User: Which surface of the target does this binder cover? The target is a phosphopantetheine attachment site domain from Rubritalea, and the binder is an 81-residue minibinder.

Target: MKLDRAGDETRMLGMGLDGVELIMAVEEEFGVSLDDAEVASLRTPRDLTAVVWKKLEACHDREGEWTQERVRQVIRQIIREQLGVKDFSDDAEFVRDLGVD

Starting design: SNELNEEEIMIYRLLKPKLERAQEKVRQGKASSFILPILKENANLLIRVGREFIEDSSVSEEEKKEIRKIIKEQEEFLKNN

Here is the predicted structure of the unmutated complex.
């Protein structure tokens, strides 16, 4: 079977792999690992901040390294860089509003 | 057409480096299981597009050799994951 058109396949690429790169950038920046349930529940930057903050809070050996507001700001910067967006609400949906699917 | 499909070239140029970065995280044991199905779908896409390049007479034999190597690497990823 020969693929004559890459248009449908390009759409799959942009949506799924961009989300993977966003999550990996976040994990790398904060030194955390997000599990499947956490990732599946992420709809907005607010959700992502909350999950990352919760994981950082749980790390007693990292106490004082981060504040929730600093986490929020760094996450917003990662989103701007990875997705090429400038202005968005913390409640903007990754799929509906920010073009990640 | 006798020329390379621009969309197929774009897929290889954009997909390959993104996919390889994520696959490295899997090899390091740092990938959540959520991302693995997405990586497998994209590995299959890279294989399918690569096979079209191999059949294209306008693609040089040197390029085909590199594309065959990429296909083999993606097939190994799928086999091991």
């Amino acid at each position: 079977m020969k693929l004559d058109r890459a248009g449908d396949e390009t759409r799959m690429l942009g949506m799924g792999l961009d989300g993977v790169e966003l999550i990996m950038a976040v994990e790398e920046e904060f030194g955390v690992s997000l599990d499947d349930a956490e990732v599946a529940s992420l709809r907005t930057p607010r959700d992502l901040t909350a999950v990352v903050w919760k994981k950082l809070e749980a790390c007693h050996d990292r106490e004082g390294e981060w504040t929730q507001e600093r986490v929020r700001q760094v996450i917003r910067q990662i989103i701007r860089e990875q997705l090429g967006v400038k202005d968005f609400s913390d409640d903007a949906e990754f799929v509906r509003d920010l073009g990640v699917d | 057409s006798n020329e390379l499909n621009e969309e197929e070239i774009m897929i290889y140029r954009l997909l390959k480096p993104k996919l390889e970065r994520a696959q490295e995280k899997v090899r390091q044991g740092k990938a959540s299981s959520f991302i693995l199905p997405i990586l497998k779908e994209n590995a299959n896409l890279l294989i399918r597009v690569g096979r079209e390049f191999i059949e294209d007479s306008s693609v040089s034999e040197e390029e085909k050799k590199e594309i065959r190597k990429i296909i083999k690497e993606q097939e190994e990823f799928l086999k091991n994951n």

Reply: It covers a mostly helical surface, where the target's hydrophobic Leu17, Val20, Met24 and Val39 lie among the acidic Asp18, Glu21, Glu28 and Asp36. The binder's first two helices make the contacts, and the second also reaches toward the target's N-terminus. Every structure and binding outcome here comes from computation, not experiment.

User: Does Glu52Asp make the association less stable?

Reply: No, predicted stability is about the same, so the starting design stays. Glu52, in the binder's second helix, rests against the target's Lys2 and Leu3, while the shorter aspartate has no lasting contact. The binder shifts, losing its Arg48 salt bridge to target Glu9 and its Lys18 contact with target Leu17, apparently at little cost.

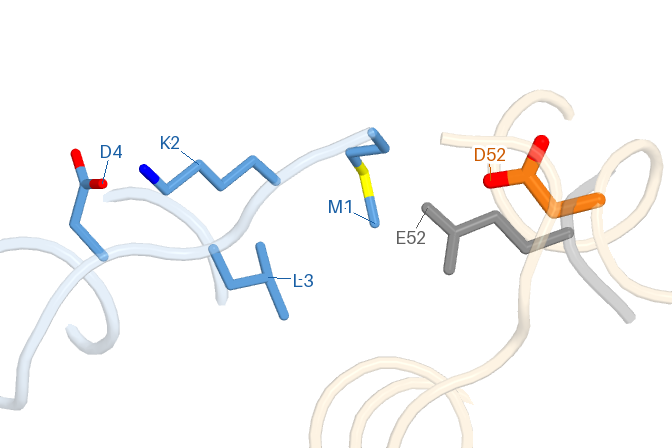
Glu52Asp near target Lys2 and Leu3, with the old side chain gray, the new one orange and target residues blue. The close-ups each come from a single predicted structure, whose polar contacts are dashed; the text follows the consensus of the predictions, so the two can differ.

User: How does Ser33Asn alter the way the binder recognises the target?

Reply: Predicted recognition is essentially unchanged. The binder's Ser33, early in the second helix, hydrogen-bonds to target Asp36 through both backbone and side chain. Asparagine only grazes that residue, which suggests these bonds are dispensable here. Serine stays.

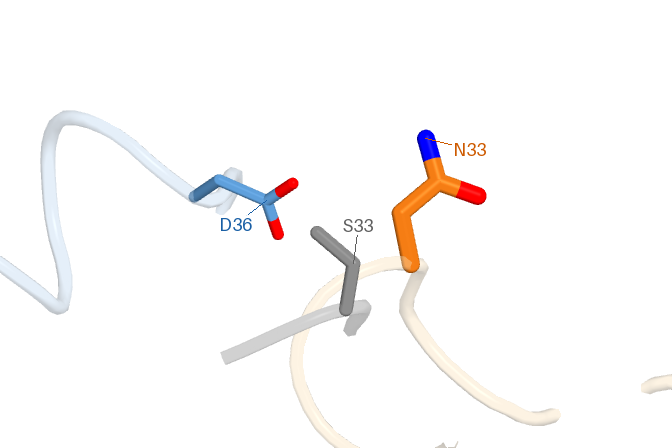
Ser33Asn beside target Asp36.

User: Predict the consequence of Glu7Gln for target engagement.

Reply: Probably no change in engagement. Glu7, in the binder's first helix, only brushes target Gly7, and neutral glutamine finds no regular partner. The mutation is not kept.

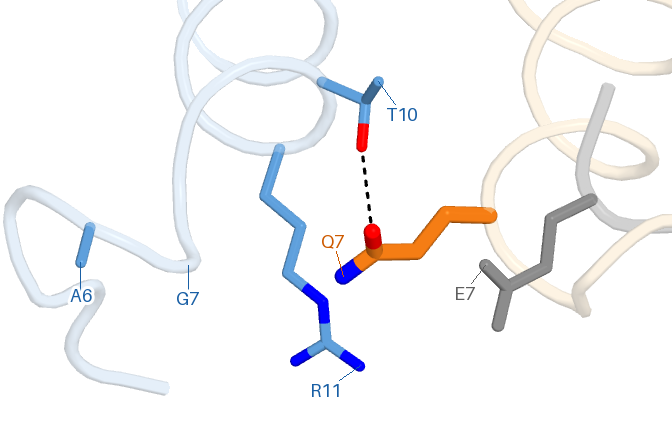
Glu7Gln with target Ala6, Gly7, Thr10 and Arg11.

User: What is the expected outcome of Glu7Asp relative to the best design so far?

Reply: Likely comparable, so glutamate remains. Aspartate keeps the charge but gives up the faint contact with target Gly7. Together, the two rounds suggest that neither charge nor reach matters much at this position.

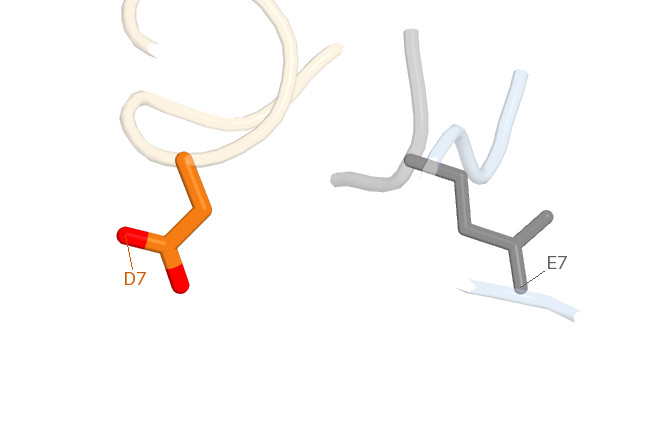
Glu7Asp, with the old binder laid onto the new pose and no target residue near enough to draw.

User: Give a verdict on Ala22Gly: tighter, looser or the same binding?

Reply: About the same, by prediction. The methyl group of Ala22, in the binder's first helix, sits against target Met24. Glycine all but loses that contact, which seems to contribute little. Alanine stays.

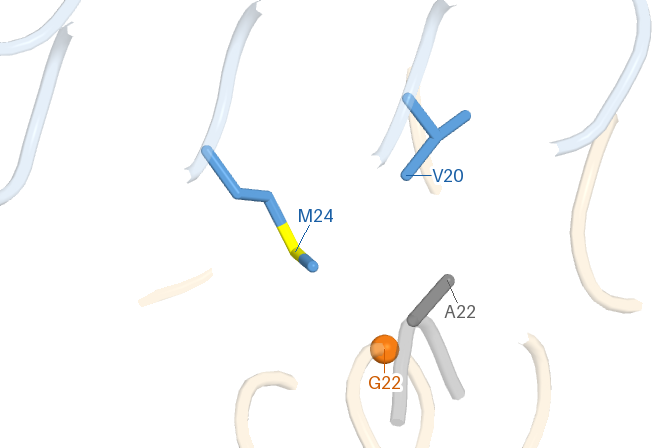
Ala22Gly with target Val20 and Met24.

User: Does Lys25Tyr make the association less stable?

Reply: No, the association is predicted to become more stable, and this is now the best design so far. Lys25, in the binder's first helix, lies against target Met24 and forms a salt bridge with Glu28. With the binder repositioned, tyrosine lies against both of those target residues and hydrogen-bonds to a third, Glu27. A broad ring tipped with a hydroxyl plausibly suits this border between hydrophobic and acidic surface well enough to outweigh the lost salt bridge.

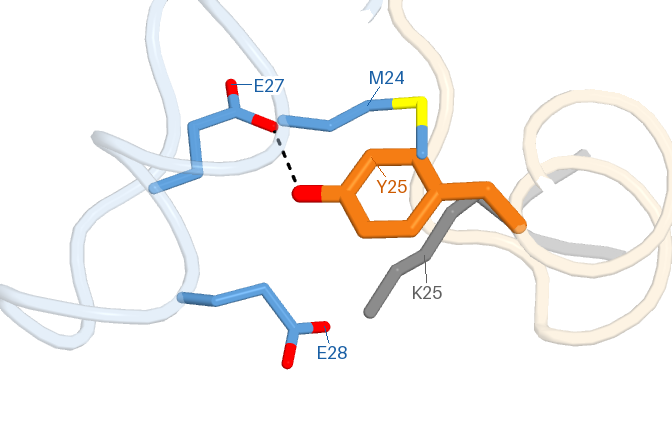
Lys25Tyr with target Met24, Glu27 and Glu28.

User: With Tyr25 carried forward, how does Phe34Leu alter recognition?

Reply: Modelled recognition is about the same, and phenylalanine stays. Phe34, in the binder's second helix, touches target Val39 and makes a backbone hydrogen bond to Asp36. Leucine lacks that bond but meets the target's Asp36, Val39 and Ala40. As the pose moves, binder Ser32 and Ile38 pick up target Asp36 and Met15 respectively, while binder Leu19 leaves target Leu17. The gains and losses may cancel.

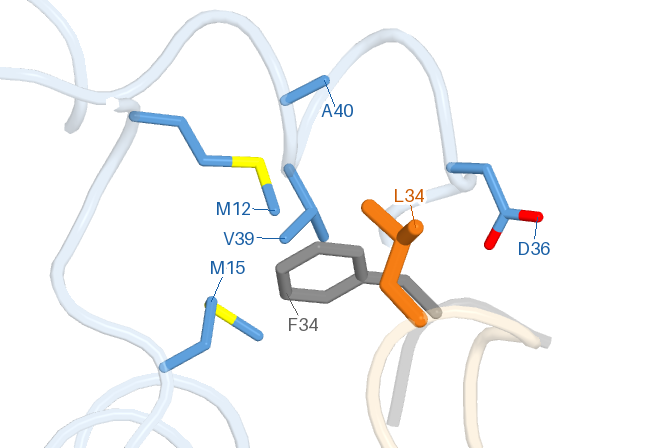
Phe34Leu with target Met15, Asp36, Val39 and Ala40.

User: What do you predict for engagement with Tyr25Trp?

Reply: Probably weaker engagement, so Tyr25 is retained. Tryptophan still covers target Met24, but loses tyrosine's contact with Glu28 and its hydrogen bond to Glu27. The binder shifts: its Ser32 bonds to target Glu27 and its Ile35 reaches target Met24, while its Ser33 backbone lets go of target Asp36. Tyrosine's advantage therefore seems to lie in its shape and hydroxyl more than in aromatic bulk.

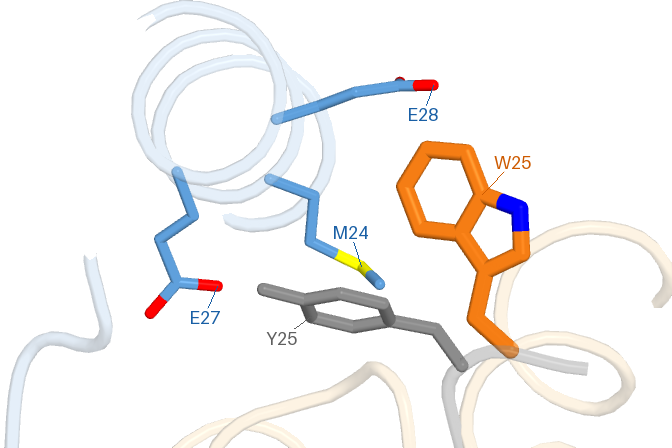
Tyr25Trp with target Met24, Glu27 and Glu28.

User: Report the expected outcome of Phe34Trp against the best design so far.

Reply: Likely improved by a large margin, and Trp34 is carried forward with Tyr25. Where phenylalanine rests only on target Val39, tryptophan spreads across Val20, Ile23, Asp36 and Val39. It keeps the backbone hydrogen bond to target Asp36 and adds a bond to the backbone of target Leu34. Nearby, binder Ser32 gains a hydrogen bond to target Ser33, while the binder's own Ser33 loses its backbone bond to target Asp36. The indole probably fills this hydrophobic patch more fully than phenylalanine or leucine, and it offers a ring NH that both lack.

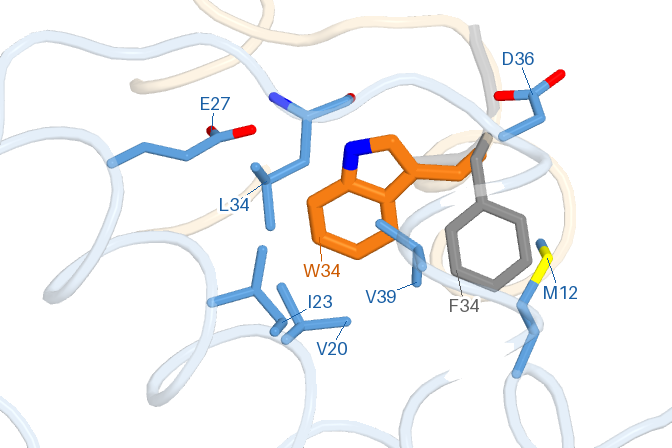
Phe34Trp with target Val20, Ile23, Leu34, Asp36 and Val39.

User: Is binding tighter, looser or the same with Leu4Glu?

Reply: It is computed to be about the same. Position 4 lies in a loop near the binder's N-terminus, and although the pose moves, neither side chain settles against the target. Leucine stays.

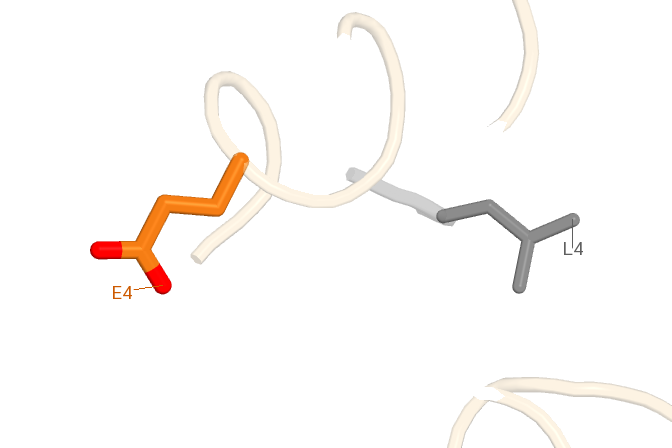
Leu4Glu, with the old binder superimposed on the new pose and no target residue close enough to show.

User: Does Val49Ile destabilise the association?

Reply: No, modelled stability is about the same. Val49, in the binder's second helix, has no sustained contact with the target, and isoleucine's extra carbon creates none. Valine is kept.

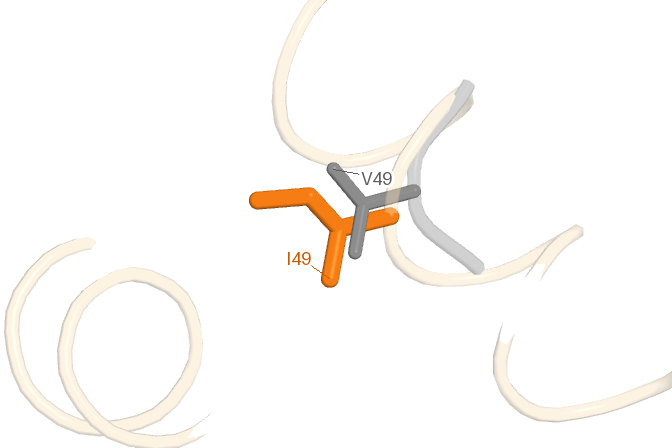
Val49Ile, with no target residue within drawing range.

User: What does Leu39Lys do to recognition?

Reply: Predicted recognition worsens sharply, and the mutation is dropped. Leu39, in the binder's second helix, only skims target Leu17, yet the lysine variant cannot be placed reliably on the target. So faint a contact does not explain the loss. One possibility is that leucine supports the packing of the binder's helices, where a charge would be poorly tolerated.

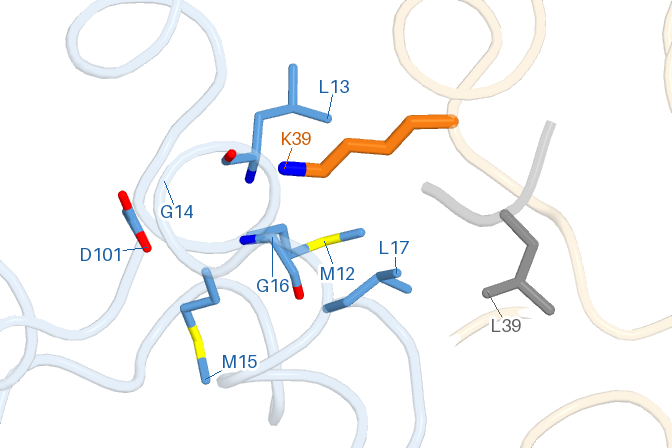
Leu39Lys laid onto the earlier design's pose, near target Met15, Gly16 and Leu17.

User: Predict how Ser57Pro affects engagement.

Reply: Probably no change, so serine remains. Proline restricts the backbone, and the pose does shift, but this binder loop position holds no persistent contact with the target in either form.

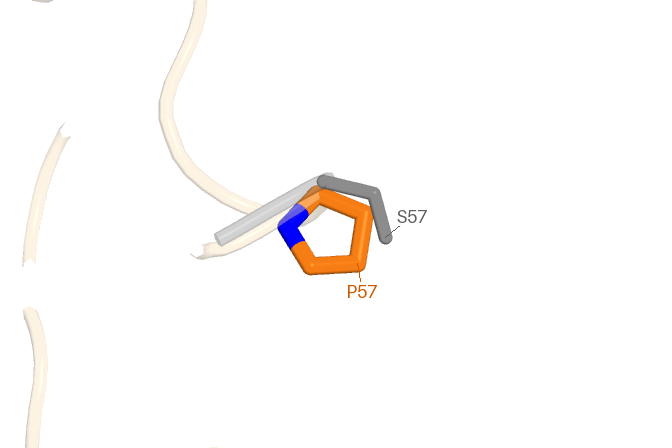
Ser57Pro, with the old binder laid onto the new pose and no target residue near enough to draw.

User: How is Ile35Leu expected to compare with the best design so far?

Reply: Binding is likely impaired, and isoleucine stays. Both side chains reach from the binder's second helix to target Val20, so the visible losses are elsewhere: the salt bridge from binder Lys30 to target Glu28, and the hydrogen bond from binder Ser32 to target Ser33. Isoleucine branches closer to the backbone, and that shape may help seat the neighbouring binder loop.

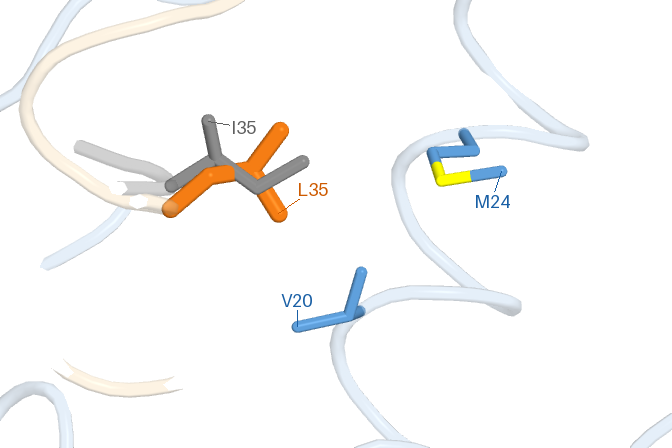
Ile35Leu with target Val20 and Met24.

User: What is the verdict on Asn42Leu: tighter, looser or the same?

Reply: Looser, in the prediction, so asparagine is retained. Asn42, in the binder's second helix, lies against target Leu17. Leucine does too, but the pose changes and binder Leu19 loses its hold on that same residue. A hydrophobic side chain might seem a natural match here, yet it may displace existing packing instead of adding to it.

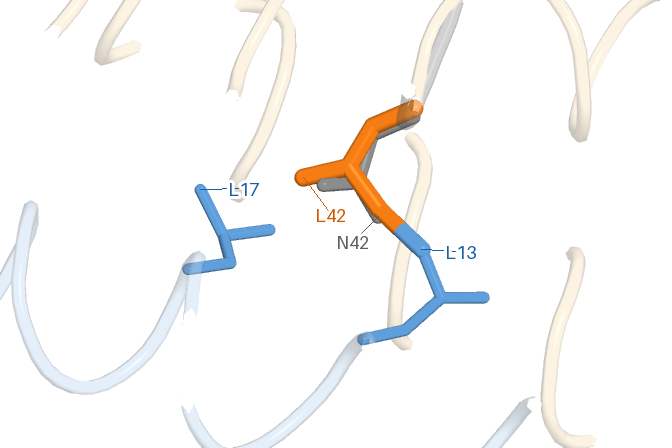
Asn42Leu near target Leu13 and Leu17, with the old binder laid onto the new pose.

User: Does Leu39Phe make the association less stable?

Reply: Yes, it is predicted to be far less stable, and Leu39 stays. Leucine's light touch on target Leu17 gives way to a binder with no dependable pose, so contacts cannot supply the reason. Since phenylalanine is hydrophobic, charge alone cannot account for both results at this position. The site probably needs something close to leucine in size and shape.

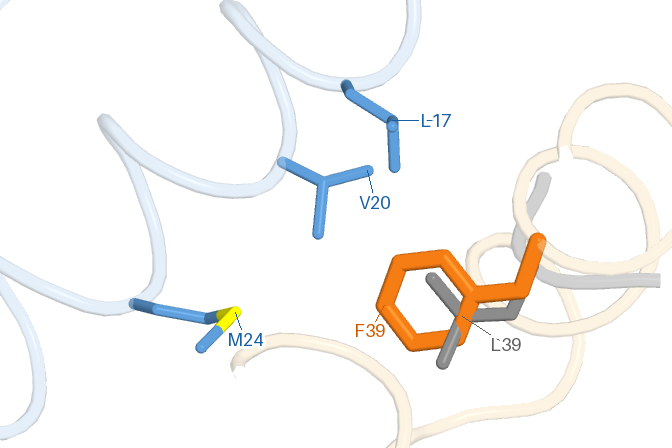
Leu39Phe with target Leu17, Val20 and Met24.

User: How does Trp34Lys alter recognition?

Reply: Computed recognition worsens greatly, so tryptophan is kept. Lysine holds on to target Val39 alone, giving up Val20, Ile23 and Asp36 along with the hydrogen bond to the target's Leu34 backbone. In the shifted pose, binder Leu39 reaches target Val20, but binder Ser32 loses its bonds to target Ser33 and Leu34. Even with acidic residues nearby, a slender, positive side chain appears to be no substitute for the broad ring.

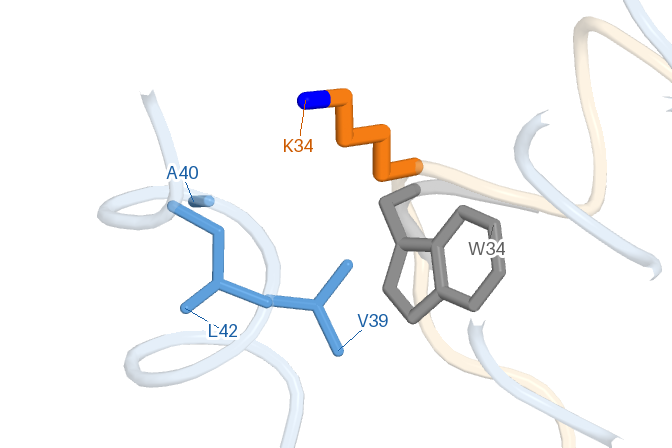
Trp34Lys near target Val39, Ala40 and Leu42, with the old binder laid onto the new pose.

User: What is the likely consequence of Ser32Asp for engagement?

Reply: Probably no change, and serine stays. From the loop between the binder's first two helices, Ser32 hydrogen-bonds to target Ser33 and the backbone of target Leu34. Aspartate instead touches target Asp35 and bonds to the backbone of target Asp36, close to that residue's own negative charge. Binder Ser33 regains its backbone bond to target Asp36, while binder Trp34 loses its bond to target Leu34. One polar network seems to replace another of similar worth.

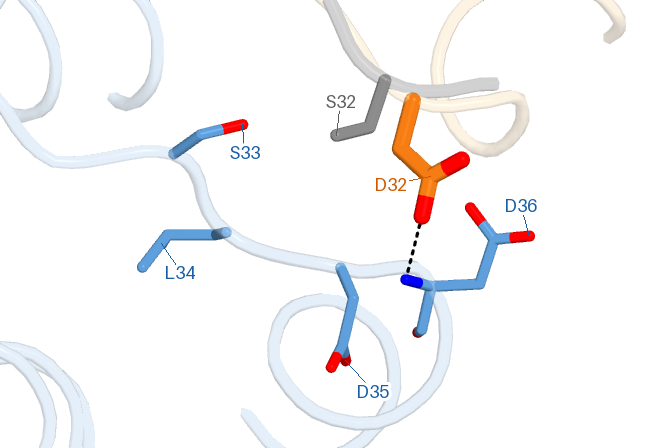
Ser32Asp with target Ser33, Leu34, Asp35 and Asp36.

User: Give a verdict on Leu15Met: tighter, looser or the same?

Reply: Predicted binding is about the same, so the mutation is not adopted. Leu15, in the binder's first helix, presses on target Leu17, whereas methionine only grazes it in a shifted pose. This contact apparently tolerates some loosening.

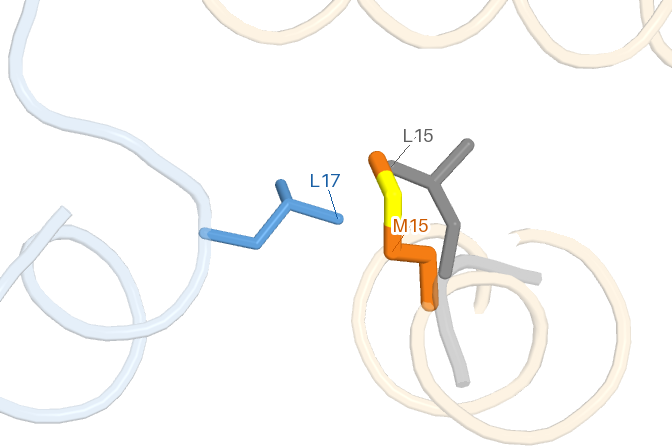
Leu15Met beside target Leu17.

User: Which design is best overall, and what does this target want from a binder?

Reply: The best carries Lys25Tyr+Phe34Trp. It is predicted to bind far better than the starting design, with a confidently modelled interface.

Final design: SNELNEEEIMIYRLLKPKLERAQEYVRQGKASSWILPILKENANLLIRVGREFIEDSSVSEEEKKEIRKIIKEQEEFLKNN

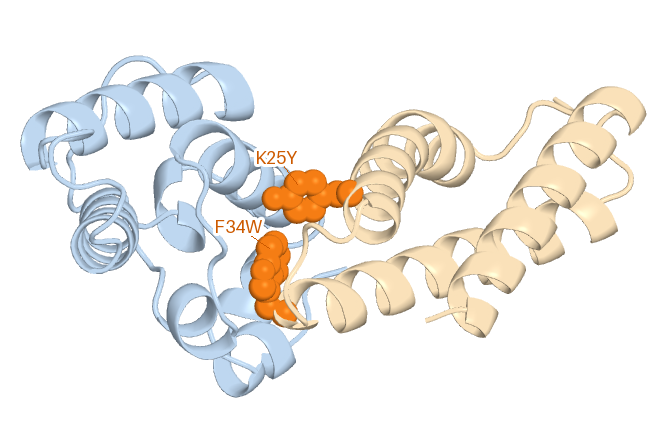
The whole final complex, with the target pale blue, the binder pale orange and the side chains of Lys25Tyr+Phe34Trp as orange spheres.

The predictions favor aromatic side chains that cover hydrophobic surface while also making a hydrogen bond. The larger gain comes from tryptophan at binder position 34, which spans the target's Val20, Ile23 and Val39 and bonds to its Leu34 backbone. Phenylalanine and leucine do less there, and lysine is far worse than tryptophan. At binder position 25, tyrosine is preferred to lysine or tryptophan, lying over target Met24 and Glu28 and bonding to Glu27.

Around these anchors, the predictions favor keeping the binder's Ile35 against target Val20, its Asn42 against target Leu17, and especially its Leu39, despite how little that residue touches. Binder Leu15, Leu19 and Ile38 add hydrophobic contact, and its Lys18, Arg21 and Lys30 pair with target Asp18, Glu21 and Glu28 respectively, though of these only Leu15 is tested directly. The mutations tried at binder positions 4, 7, 15, 22, 32, 33, 49, 52 and 57 make little computed difference.

The changes to avoid, by these predictions, are lysine at binder positions 34 or 39, phenylalanine at 39, tryptophan at 25 and leucine at 35 or 42. On this surface, added bulk or hydrophobicity appears to help only where the shape fits.